# Design review: an antibody Fv against human ACOT12

The target was human acetyl-coenzyme A thioesterase (ACOT12).

Target sequence: CIHWDISKQASLSDSNVEALKKLAAKRGWEVTSTVEKIKIYTLEEHDVLSVWVEKHVGSPAHLAYRLLSDFTKRPLWDPHFVSCEVIDWVSEDDQLYHITCPILNDDKPKDLVVLVSRRKPLKDGNTYTVAVKSVILPSVPPSPQYIRSEIICAGFLIHAIDSNSCIVSYFNHMSASILPYFAGNLGGWSKSIEETAASCIQFLENPPDD

Starting Fv, numbered sequentially along each chain: VH: EVQLVESGAEVKKPGSSVKVSCKASGYTFSRYDISWVRQAPGQGLEWMGSIIKGFDIANYAQKFQGRVTITADESTSTAYMELSSLRSEDTAVYYCARDTQYSSGYDAFDIWGQGTTVTVSS VL: QSALTQPASVSGSLGQSVTISCTGTSSDVGGYKYVHWYQQHPGKAPNLMIYDVSKRPGVSNRFSGSKSGNTASLTISGLQAEDEADYYCQSYTSSDTYVFGGGTKLTVL

Predicted starting complex, target first:
Amino acid sequence: CIHWDISKQASLSDSNVEALKKLAAKRGWEVTSTVEKIKIYTLEEHDVLSVWVEKHVGSPAHLAYRLLSDFTKRPLWDPHFVSCEVIDWVSEDDQLYHITCPILNDDKPKDLVVLVSRRKPLKDGNTYTVAVKSVILPSVPPSPQYIRSEIICAGFLIHAIDSNSCIVSYFNHMSASILPYFAGNLGGWSKSIEETAASCIQFLENPPDD
Amino acid sequence: EVQLVESGAEVKKPGSSVKVSCKASGYTFSRYDISWVRQAPGQGLEWMGSIIKGFDIANYAQKFQGRVTITADESTSTAYMELSSLRSEDTAVYYCARDTQYSSGYDAFDIWGQGTTVTVSS
Amino acid sequence: QSALTQPASVSGSLGQSVTISCTGTSSDVGGYKYVHWYQQHPGKAPNLMIYDVSKRPGVSNRFSGSKSGNTASLTISGLQAEDEADYYCQSYTSSDTYVFGGGTKLTVL
Repeated sequence: CIHWDISKQASLSDSNVEALKKLAAKRGWEVTSTVEKIKIYTLEEHDVLSVWVEKHVGSPAHLAYRLLSDFTKRPLWDPHFVSCEVIDWVSEDDQLYHITCPILNDDKPKDLVVLVSRRKPLKDGNTYTVAVKSVILPSVPPSPQYIRSEIICAGFLIHAIDSNSCIVSYFNHMSASILPYFAGNLGGWSKSIEETAASCIQFLENPPDD
Repeated sequence: EVQLVESGAEVKKPGSSVKVSCKASGYTFSRYDISWVRQAPGQGLEWMGSIIKGFDIANYAQKFQGRVTITADESTSTAYMELSSLRSEDTAVYYCARDTQYSSGYDAFDIWGQGTTVTVSS
Repeated sequence: QSALTQPASVSGSLGQSVTISCTGTSSDVGGYKYVHWYQQHPGKAPNLMIYDVSKRPGVSNRFSGSKSGNTASLTISGLQAEDEADYYCQSYTSSDTYVFGGGTKLTVL
């Protein structure tokens, strides 16, 4: 887990984005589910399971990027998030968030402190990036109310198809500790991911009024 | 019909650069990766790098890192491979190939270009 | 970059069977990674014949693939003159790079 250091903000932001891109570029992703607009891939590496959820969305890529990069809106569609509050607006493209999660099997809910780094497409490119990684922030230490948890590498790669549609790919580098939430089998886990992905699609196609 | 058509043969001097194009047709260009593979005379196949167009990511073999650049132009459905600081040992046939990872979950090269002969001579 | 090990050449008579081996390591072939096979006739581009252990649609039933441990195998039965070509195996490494075997020249006697 990386210690947040404002003097190294640019390099930490770039590292966050690069980690997500390296995860997406890995080989050996296996298709484990295909339904209508949603395709789920998994990648097993020793004791780590990574997930790639591909969603076909009838919404412009730039709008999906704006909506997905604002984590204060994440709880509107993702049942795994109870609250997402901005700690610091570091820059236009980088924000620190405190995230709380619902109580599941434990006496306490989980929380997270994350750096969200976002990027518009490179010249001649069609892909928007929203990268997420946990950081250690001394001003927001672990508290007795929560079990401080960690996102190693997660985020969205959003690929424009045409002016009104995109493919939204969600990636998550998961540890074995995530598996108990899905009853220890990929079938039950896959269905929960499909439902969350469907909620994401509906949110992006029917965004709240601003 | 799905096909990849490469640019014509090139004769180059040592120290120069070459850029080979690969025009795709008959499929959704953005849904598949493009890999570049070369074959020196009498030698085997050697992977050079890939572009993952769905994510705007290029990945290169360590041997070519710093000398190769792989790009794509979505508007023309064309991929490019540029190799700089050419040497005589870069004399080879350069193939582009379509990678099925994004569509099927297998990392196979199912459609190949016809190959571009690049000759580097002093 | 490591190459997968193939014999330099194999030969067989018309109607016979041959097997071409492709040996890697625990970080590629032996790491439960896919192994694919390509046929290349002189002056032509490679042609995908087998993806993992499955033949590509339109490929003759005479071609089959298998894997065991760190070794993948391509078996060609009922050899025909047209099978004379170079054959390459291909996989990917733990560092997410592709790797080819050195190639095997099949001669049909």

All structures and outcomes described here were predicted computationally, and none was tested by experiment.

## Heavy CDR3: position 101

Candidate 1 carried heavy p.Gln101Glu, and its predicted affinity was far lower than that of the starting design, which remained the baseline. The glutamine had only grazed target Arg27, Trp29 and Trp52. With glutamate, the Fv could not be placed reliably on the target. A negative charge may have been costly beside the two aromatic rings, although such faint contacts did not explain so large a loss.

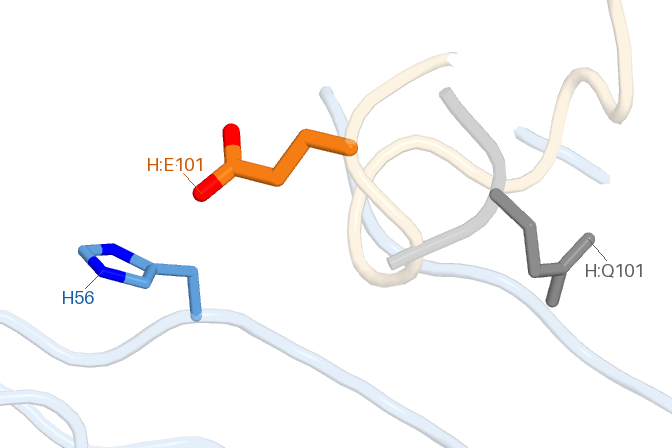
Heavy p.Gln101Glu with the old binder overlaid on the new pose, showing the old side chain in gray, the new one in orange and target His56 in blue. These views use one predicted model apiece and draw its polar contacts as dashes; the text follows the consensus of the predictions, so the two can differ.

## Heavy CDR2: positions 56 and 54

Heavy p.Asp56Ser, in candidate 2, sharply reduced predicted binding and was dropped. The aspartate had rested against target Gly125 and Thr127, hydrogen bonding to the backbone of Asn126 and Thr127 and to the Thr127 side chain. The serine variant had no dependable pose. A carboxylate can accept several hydrogen bonds from a loop at once, which a short hydroxyl side chain probably could not match.

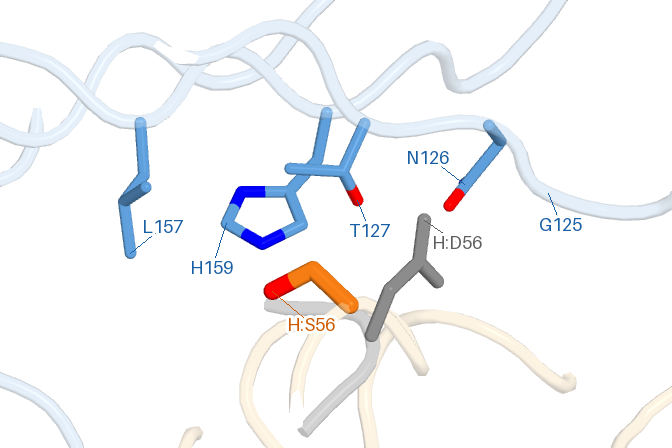
Heavy p.Asp56Ser with target Gly125, Asn126, Thr127, Leu157 and His159.

Candidate 3 introduced heavy p.Gly54Met, and predicted affinity was much higher. Glycine had used its backbone to hydrogen bond with target Thr127 and His159. Methionine kept those bonds and laid its side chain against target His159 and Ile167. Nearby, the heavy Lys53 backbone gained a hydrogen bond to target His159, and heavy framework residue Glu74 bonded to target Asn126 and His159. The flexible, nonpolar side chain seemed to cover strand surface that glycine had left bare. This candidate became the baseline.

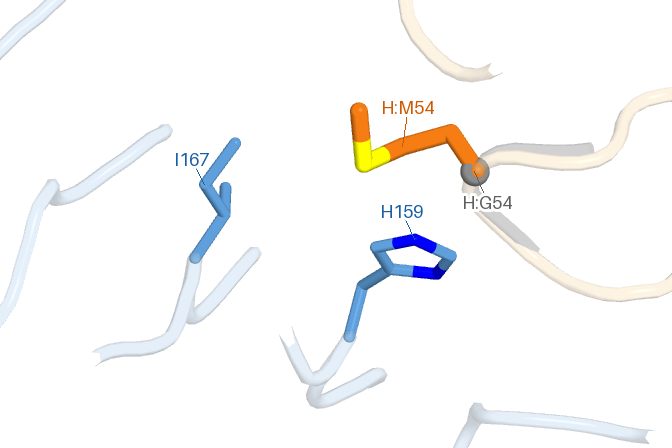
Heavy p.Gly54Met with target His159 and Ile167.

## Heavy CDR1 and light CDR3

Candidate 4 combined heavy p.Arg31His with light p.Asp96Glu and left predicted binding essentially unchanged. Heavy Arg31 had formed a salt bridge with target Glu54, whereas histidine only brushed target Ile167. Light Asp96 had lain against target Lys26, and the longer glutamate added a salt bridge to that contact. Elsewhere, heavy Gln101 gained a hydrogen bond to the target Ala24 backbone, while heavy Lys53 and Glu74 lost theirs to target His159. Gains and losses may have cancelled, but the changes were not tested separately. Neither was kept.

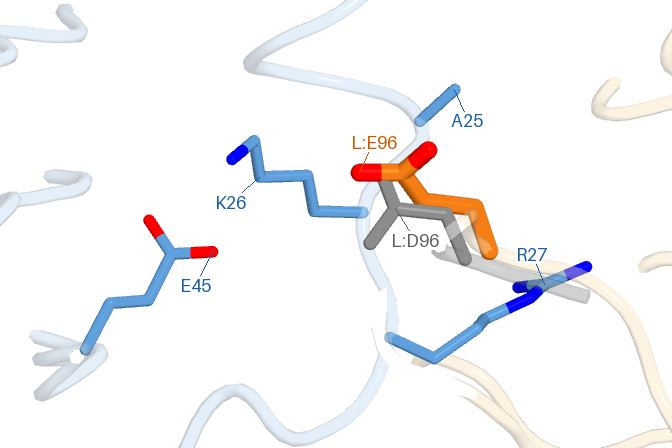
Light p.Asp96Glu with target Ala25, Lys26, Arg27 and Glu45.

## Heavy CDR2: positions 56 and 57

With heavy p.Asp56Lys, candidate 5 had far lower predicted affinity than the baseline and was set aside. No reliable complex emerged once the aspartate's hydrogen bonds to target Asn126 and Thr127 were taken away. The lysine side chain is longer, oppositely charged and unable to accept such bonds. Together with the serine result, this suggested that the target loop favored a compact carboxylate.

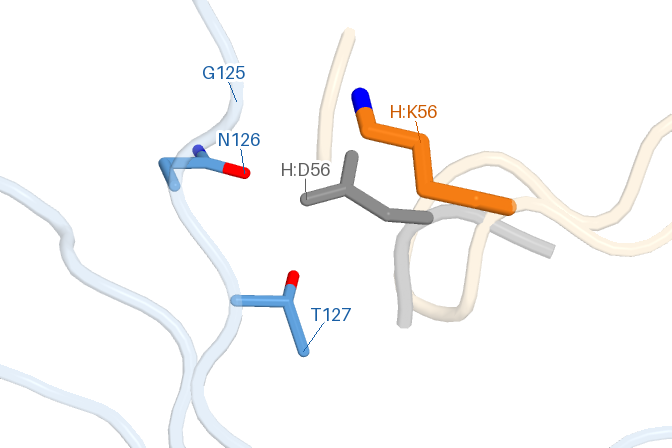
Heavy p.Asp56Lys with target Gly125, Asn126 and Thr127.

Candidate 6 made the change heavy p.Ile57Ser, which greatly reduced predicted binding. Isoleucine had sat against Lys21 and Ala25 on a target helix, and with serine the pose became uncertain. An alanine methyl group and the hydrocarbon stem of a lysine offer a nonpolar surface, which a small polar residue probably covered poorly. The baseline kept its isoleucine.

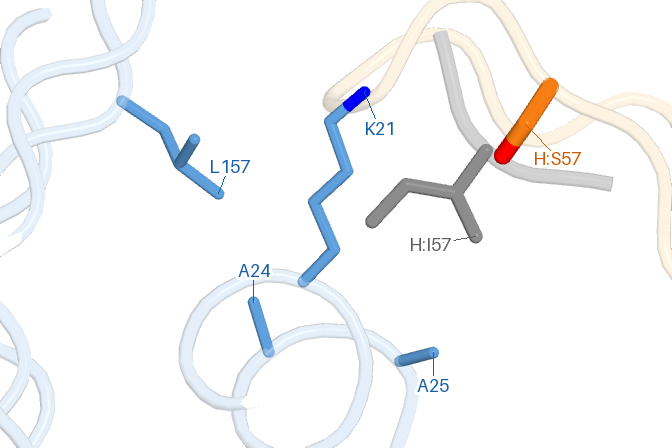
Heavy p.Ile57Ser with target Lys21, Ala24, Ala25 and Leu157.

## Heavy CDR3 and the end of heavy CDR2

Heavy p.Asp99Ala and heavy p.Tyr102Glu came together in candidate 7, and predicted binding was about the same. In the baseline, heavy Asp99 had made only marginal contact with target Arg27, and heavy Tyr102 had leaned on target Trp52. Neither replacement touched the target consistently. New contacts may have compensated: heavy Arg31 hydrogen bonded to target His56, and heavy Ser103 and Tyr106 met target Val31 and Trp29, respectively. Neither original side chain appeared essential here, and the baseline stayed as it was.

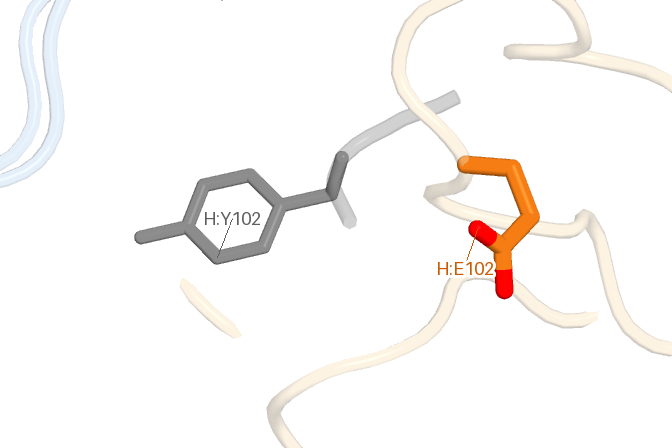
Heavy p.Tyr102Glu with the old binder overlaid on the new pose and no target residue near enough to draw.

Candidate 8 paired heavy p.Asn59Phe with heavy p.Tyr102Ser, and predicted binding improved. Heavy Asn59 had scarcely reached target Ala25, whereas phenylalanine settled against target Arg27, which lost its contact with heavy Ile52. Serine gave up the tyrosine's packing on target Trp52 and only skimmed that residue, Tyr41 and Glu54. Meanwhile, heavy Gln101 gained packing against target Trp29 and a hydrogen bond to its backbone.

An aromatic ring suits the flat face of an arginine, and the smaller serine may have let the neighboring glutamine settle in. Neither change was isolated, so the credit belonged to the pair. Both joined heavy Met54 in the baseline.

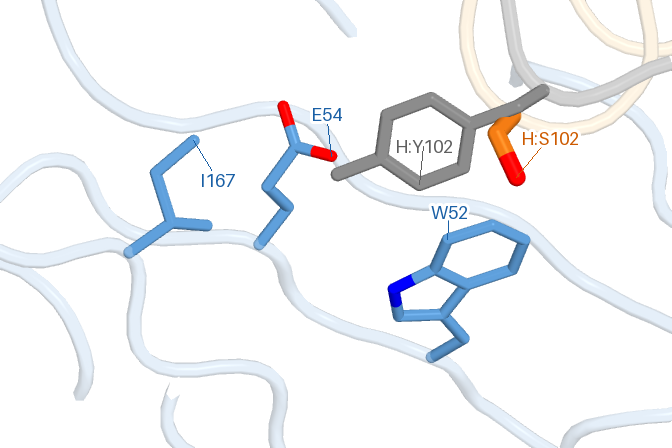
Heavy p.Tyr102Ser with target Trp52, Glu54 and Ile167.

In candidate 9, heavy p.Gln101Trp lowered predicted affinity. Like glutamine, tryptophan contacted target Arg27 and Trp29, but it lacked the hydrogen bond to the Trp29 backbone. The Fv also moved on the target: heavy Arg31 lost its salt bridge with target Glu54, heavy Met54 traded target Ile167 for Trp52, and heavy Asp73 approached the like charge of target Asp124. The rigid indole may have been too bulky for the previous arrangement, and it was not retained.

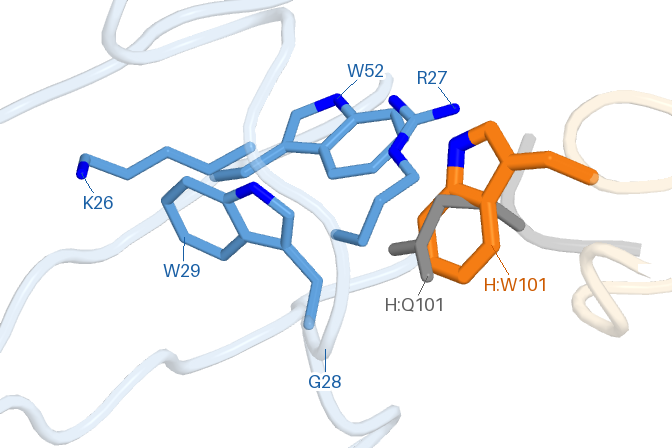
Heavy p.Gln101Trp with target Lys26, Arg27, Gly28, Trp29 and Trp52.

Candidate 10 placed heavy p.Gln101Thr on the same baseline, and predicted binding was again reduced. Threonine touched target Arg27 and Trp52 but neither packed against nor bonded to Trp29. Heavy Asp107 picked up a hydrogen bond to that residue's backbone, yet target Arg27 lost its packing with heavy Phe59 and its salt bridge with heavy Asp99. A short, branched side chain probably lacked the reach this position needed, and glutamine stayed.

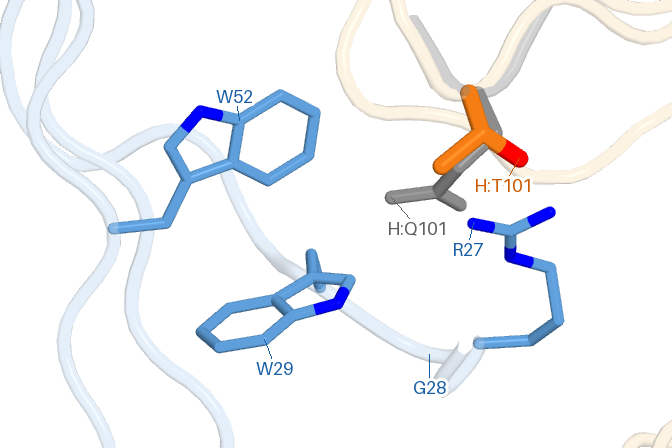
Heavy p.Gln101Thr with target Arg27, Gly28, Trp29 and Trp52.

## Heavy CDR2 and light CDR3

Heavy p.Met54Tyr and light p.Ser95Glu gave candidate 11 a lower predicted affinity. Tyrosine kept the contact with target Ile167 and the backbone hydrogen bond to target His159, and it added a bond to target Glu54. However, it lost methionine's packing on His159 and the backbone bond to target Thr127, while heavy Arg31 lost its salt bridge with target Glu54. Light position 95 made no lasting target contact with either residue. The contacts therefore pointed to a poorer fit of the stiff ring, though an effect of the light change could not be excluded. Both were discarded.

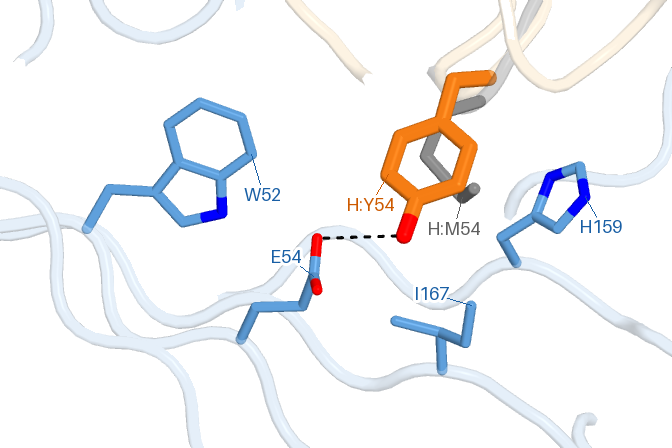
Heavy p.Met54Tyr with target Trp52, Glu54, His159 and Ile167.

## Heavy CDR3 and light CDR1

Candidate 12, heavy p.Ser103Asp, showed no appreciable change in predicted binding and did not replace the baseline. Serine and aspartate both hydrogen bonded to target Lys39 through their own backbone, which probably explained why the side chain mattered little. The added charge formed no salt bridge. Light Tyr32 gained contacts with target Arg27 and Gly28, while light Tyr92 drew away from the latter.

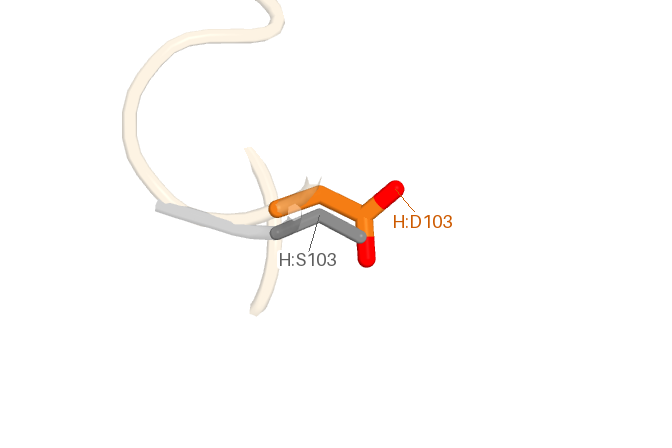
Heavy p.Ser103Asp, with no target residue close enough to be shown.

Candidate 13 carried heavy p.Asp99Tyr, and predicted affinity fell far below the baseline. A salt bridge with target Arg27 gave way to simple packing, and the pose moved. Heavy Phe59 came off that arginine, and heavy Asp56 lost its hydrogen bond to the target Thr127 side chain. Alanine had been tolerated at heavy position 99, albeit alongside another change on an earlier baseline, so crowding seemed a likelier cause than loss of charge alone. The aspartate was kept.

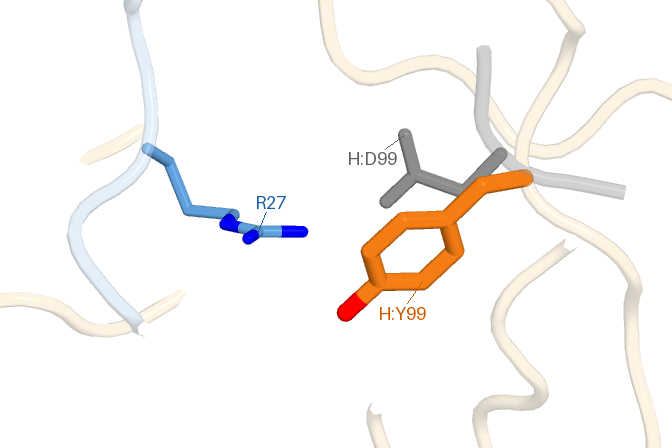
Heavy p.Asp99Tyr with target Arg27.

Candidate 14 combined heavy p.Gln101Met with light p.Tyr34Arg, and predicted binding was slightly improved. Methionine packed against target Trp29 and Tyr41, giving up glutamine's contact with Arg27 and its hydrogen bond to the Trp29 backbone. Light Tyr34 had bonded to target Glu30; arginine instead lay against target Gly28 and bonded to the Trp29 backbone. Heavy Asp56 also lost its packing on target Gly125. The light arginine may have taken over glutamine's polar role while methionine supplied flexible, nonpolar reach, but neither change was tested alone. Both entered the baseline.

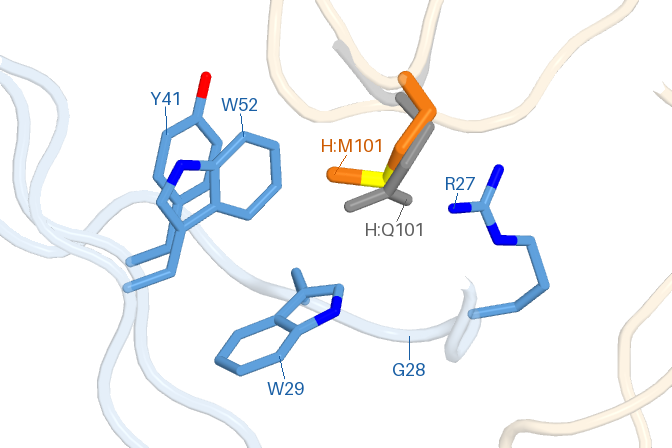
Heavy p.Gln101Met with target Arg27, Gly28, Trp29, Tyr41 and Trp52.

## The whole interface

Candidate 14 was the best design overall, with a confidently modelled interface and far higher predicted affinity than the starting Fv. It carried heavy p.Gly54Met, p.Asn59Phe, p.Gln101Met and p.Tyr102Ser, together with light p.Tyr34Arg.

Final sequence: VH: EVQLVESGAEVKKPGSSVKVSCKASGYTFSRYDISWVRQAPGQGLEWMGSIIKMFDIAFYAQKFQGRVTITADESTSTAYMELSSLRSEDTAVYYCARDTMSSSGYDAFDIWGQGTTVTVSS VL: QSALTQPASVSGSLGQSVTISCTGTSSDVGGYKRVHWYQQHPGKAPNLMIYDVSKRPGVSNRFSGSKSGNTASLTISGLQAEDEADYYCQSYTSSDTYVFGGGTKLTVL

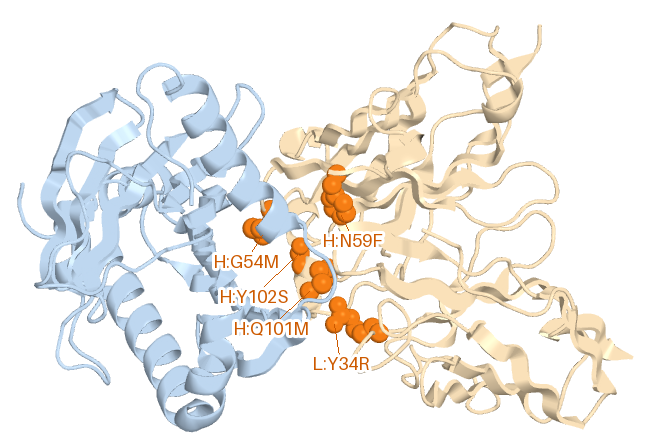
The final complex, with the target in pale blue, the binder in pale orange and the side chains that differ from the start as orange spheres.

The predictions favored an interface anchored by heavy CDR2. That meant a flexible, nonpolar residue at heavy 54 against target His159 and Ile167, aspartate at heavy 56 for the target Asn126–Thr127 loop, and a hydrophobic residue at heavy 57 beside target Lys21. Heavy Phe55, never varied, sat among target Ala24, Trp52, Leu157, Ser169 and Phe171.

Target Arg27 formed a second focus, held by a salt bridge from heavy Asp33 and by the rings of heavy Phe59, light Tyr92 and light Tyr98. Near target Trp29, the predictions favored a long, unbranched side chain at heavy 101 and a hydrogen bond partner for the target backbone. Support for heavy Phe59, Met101 and Ser102 and for light Arg34 came only from paired changes.

The predictions argued against serine or lysine at heavy 56, serine at heavy 57, a bulky ring at heavy 99 and probably at heavy 54, and glutamate, tryptophan or threonine at heavy 101.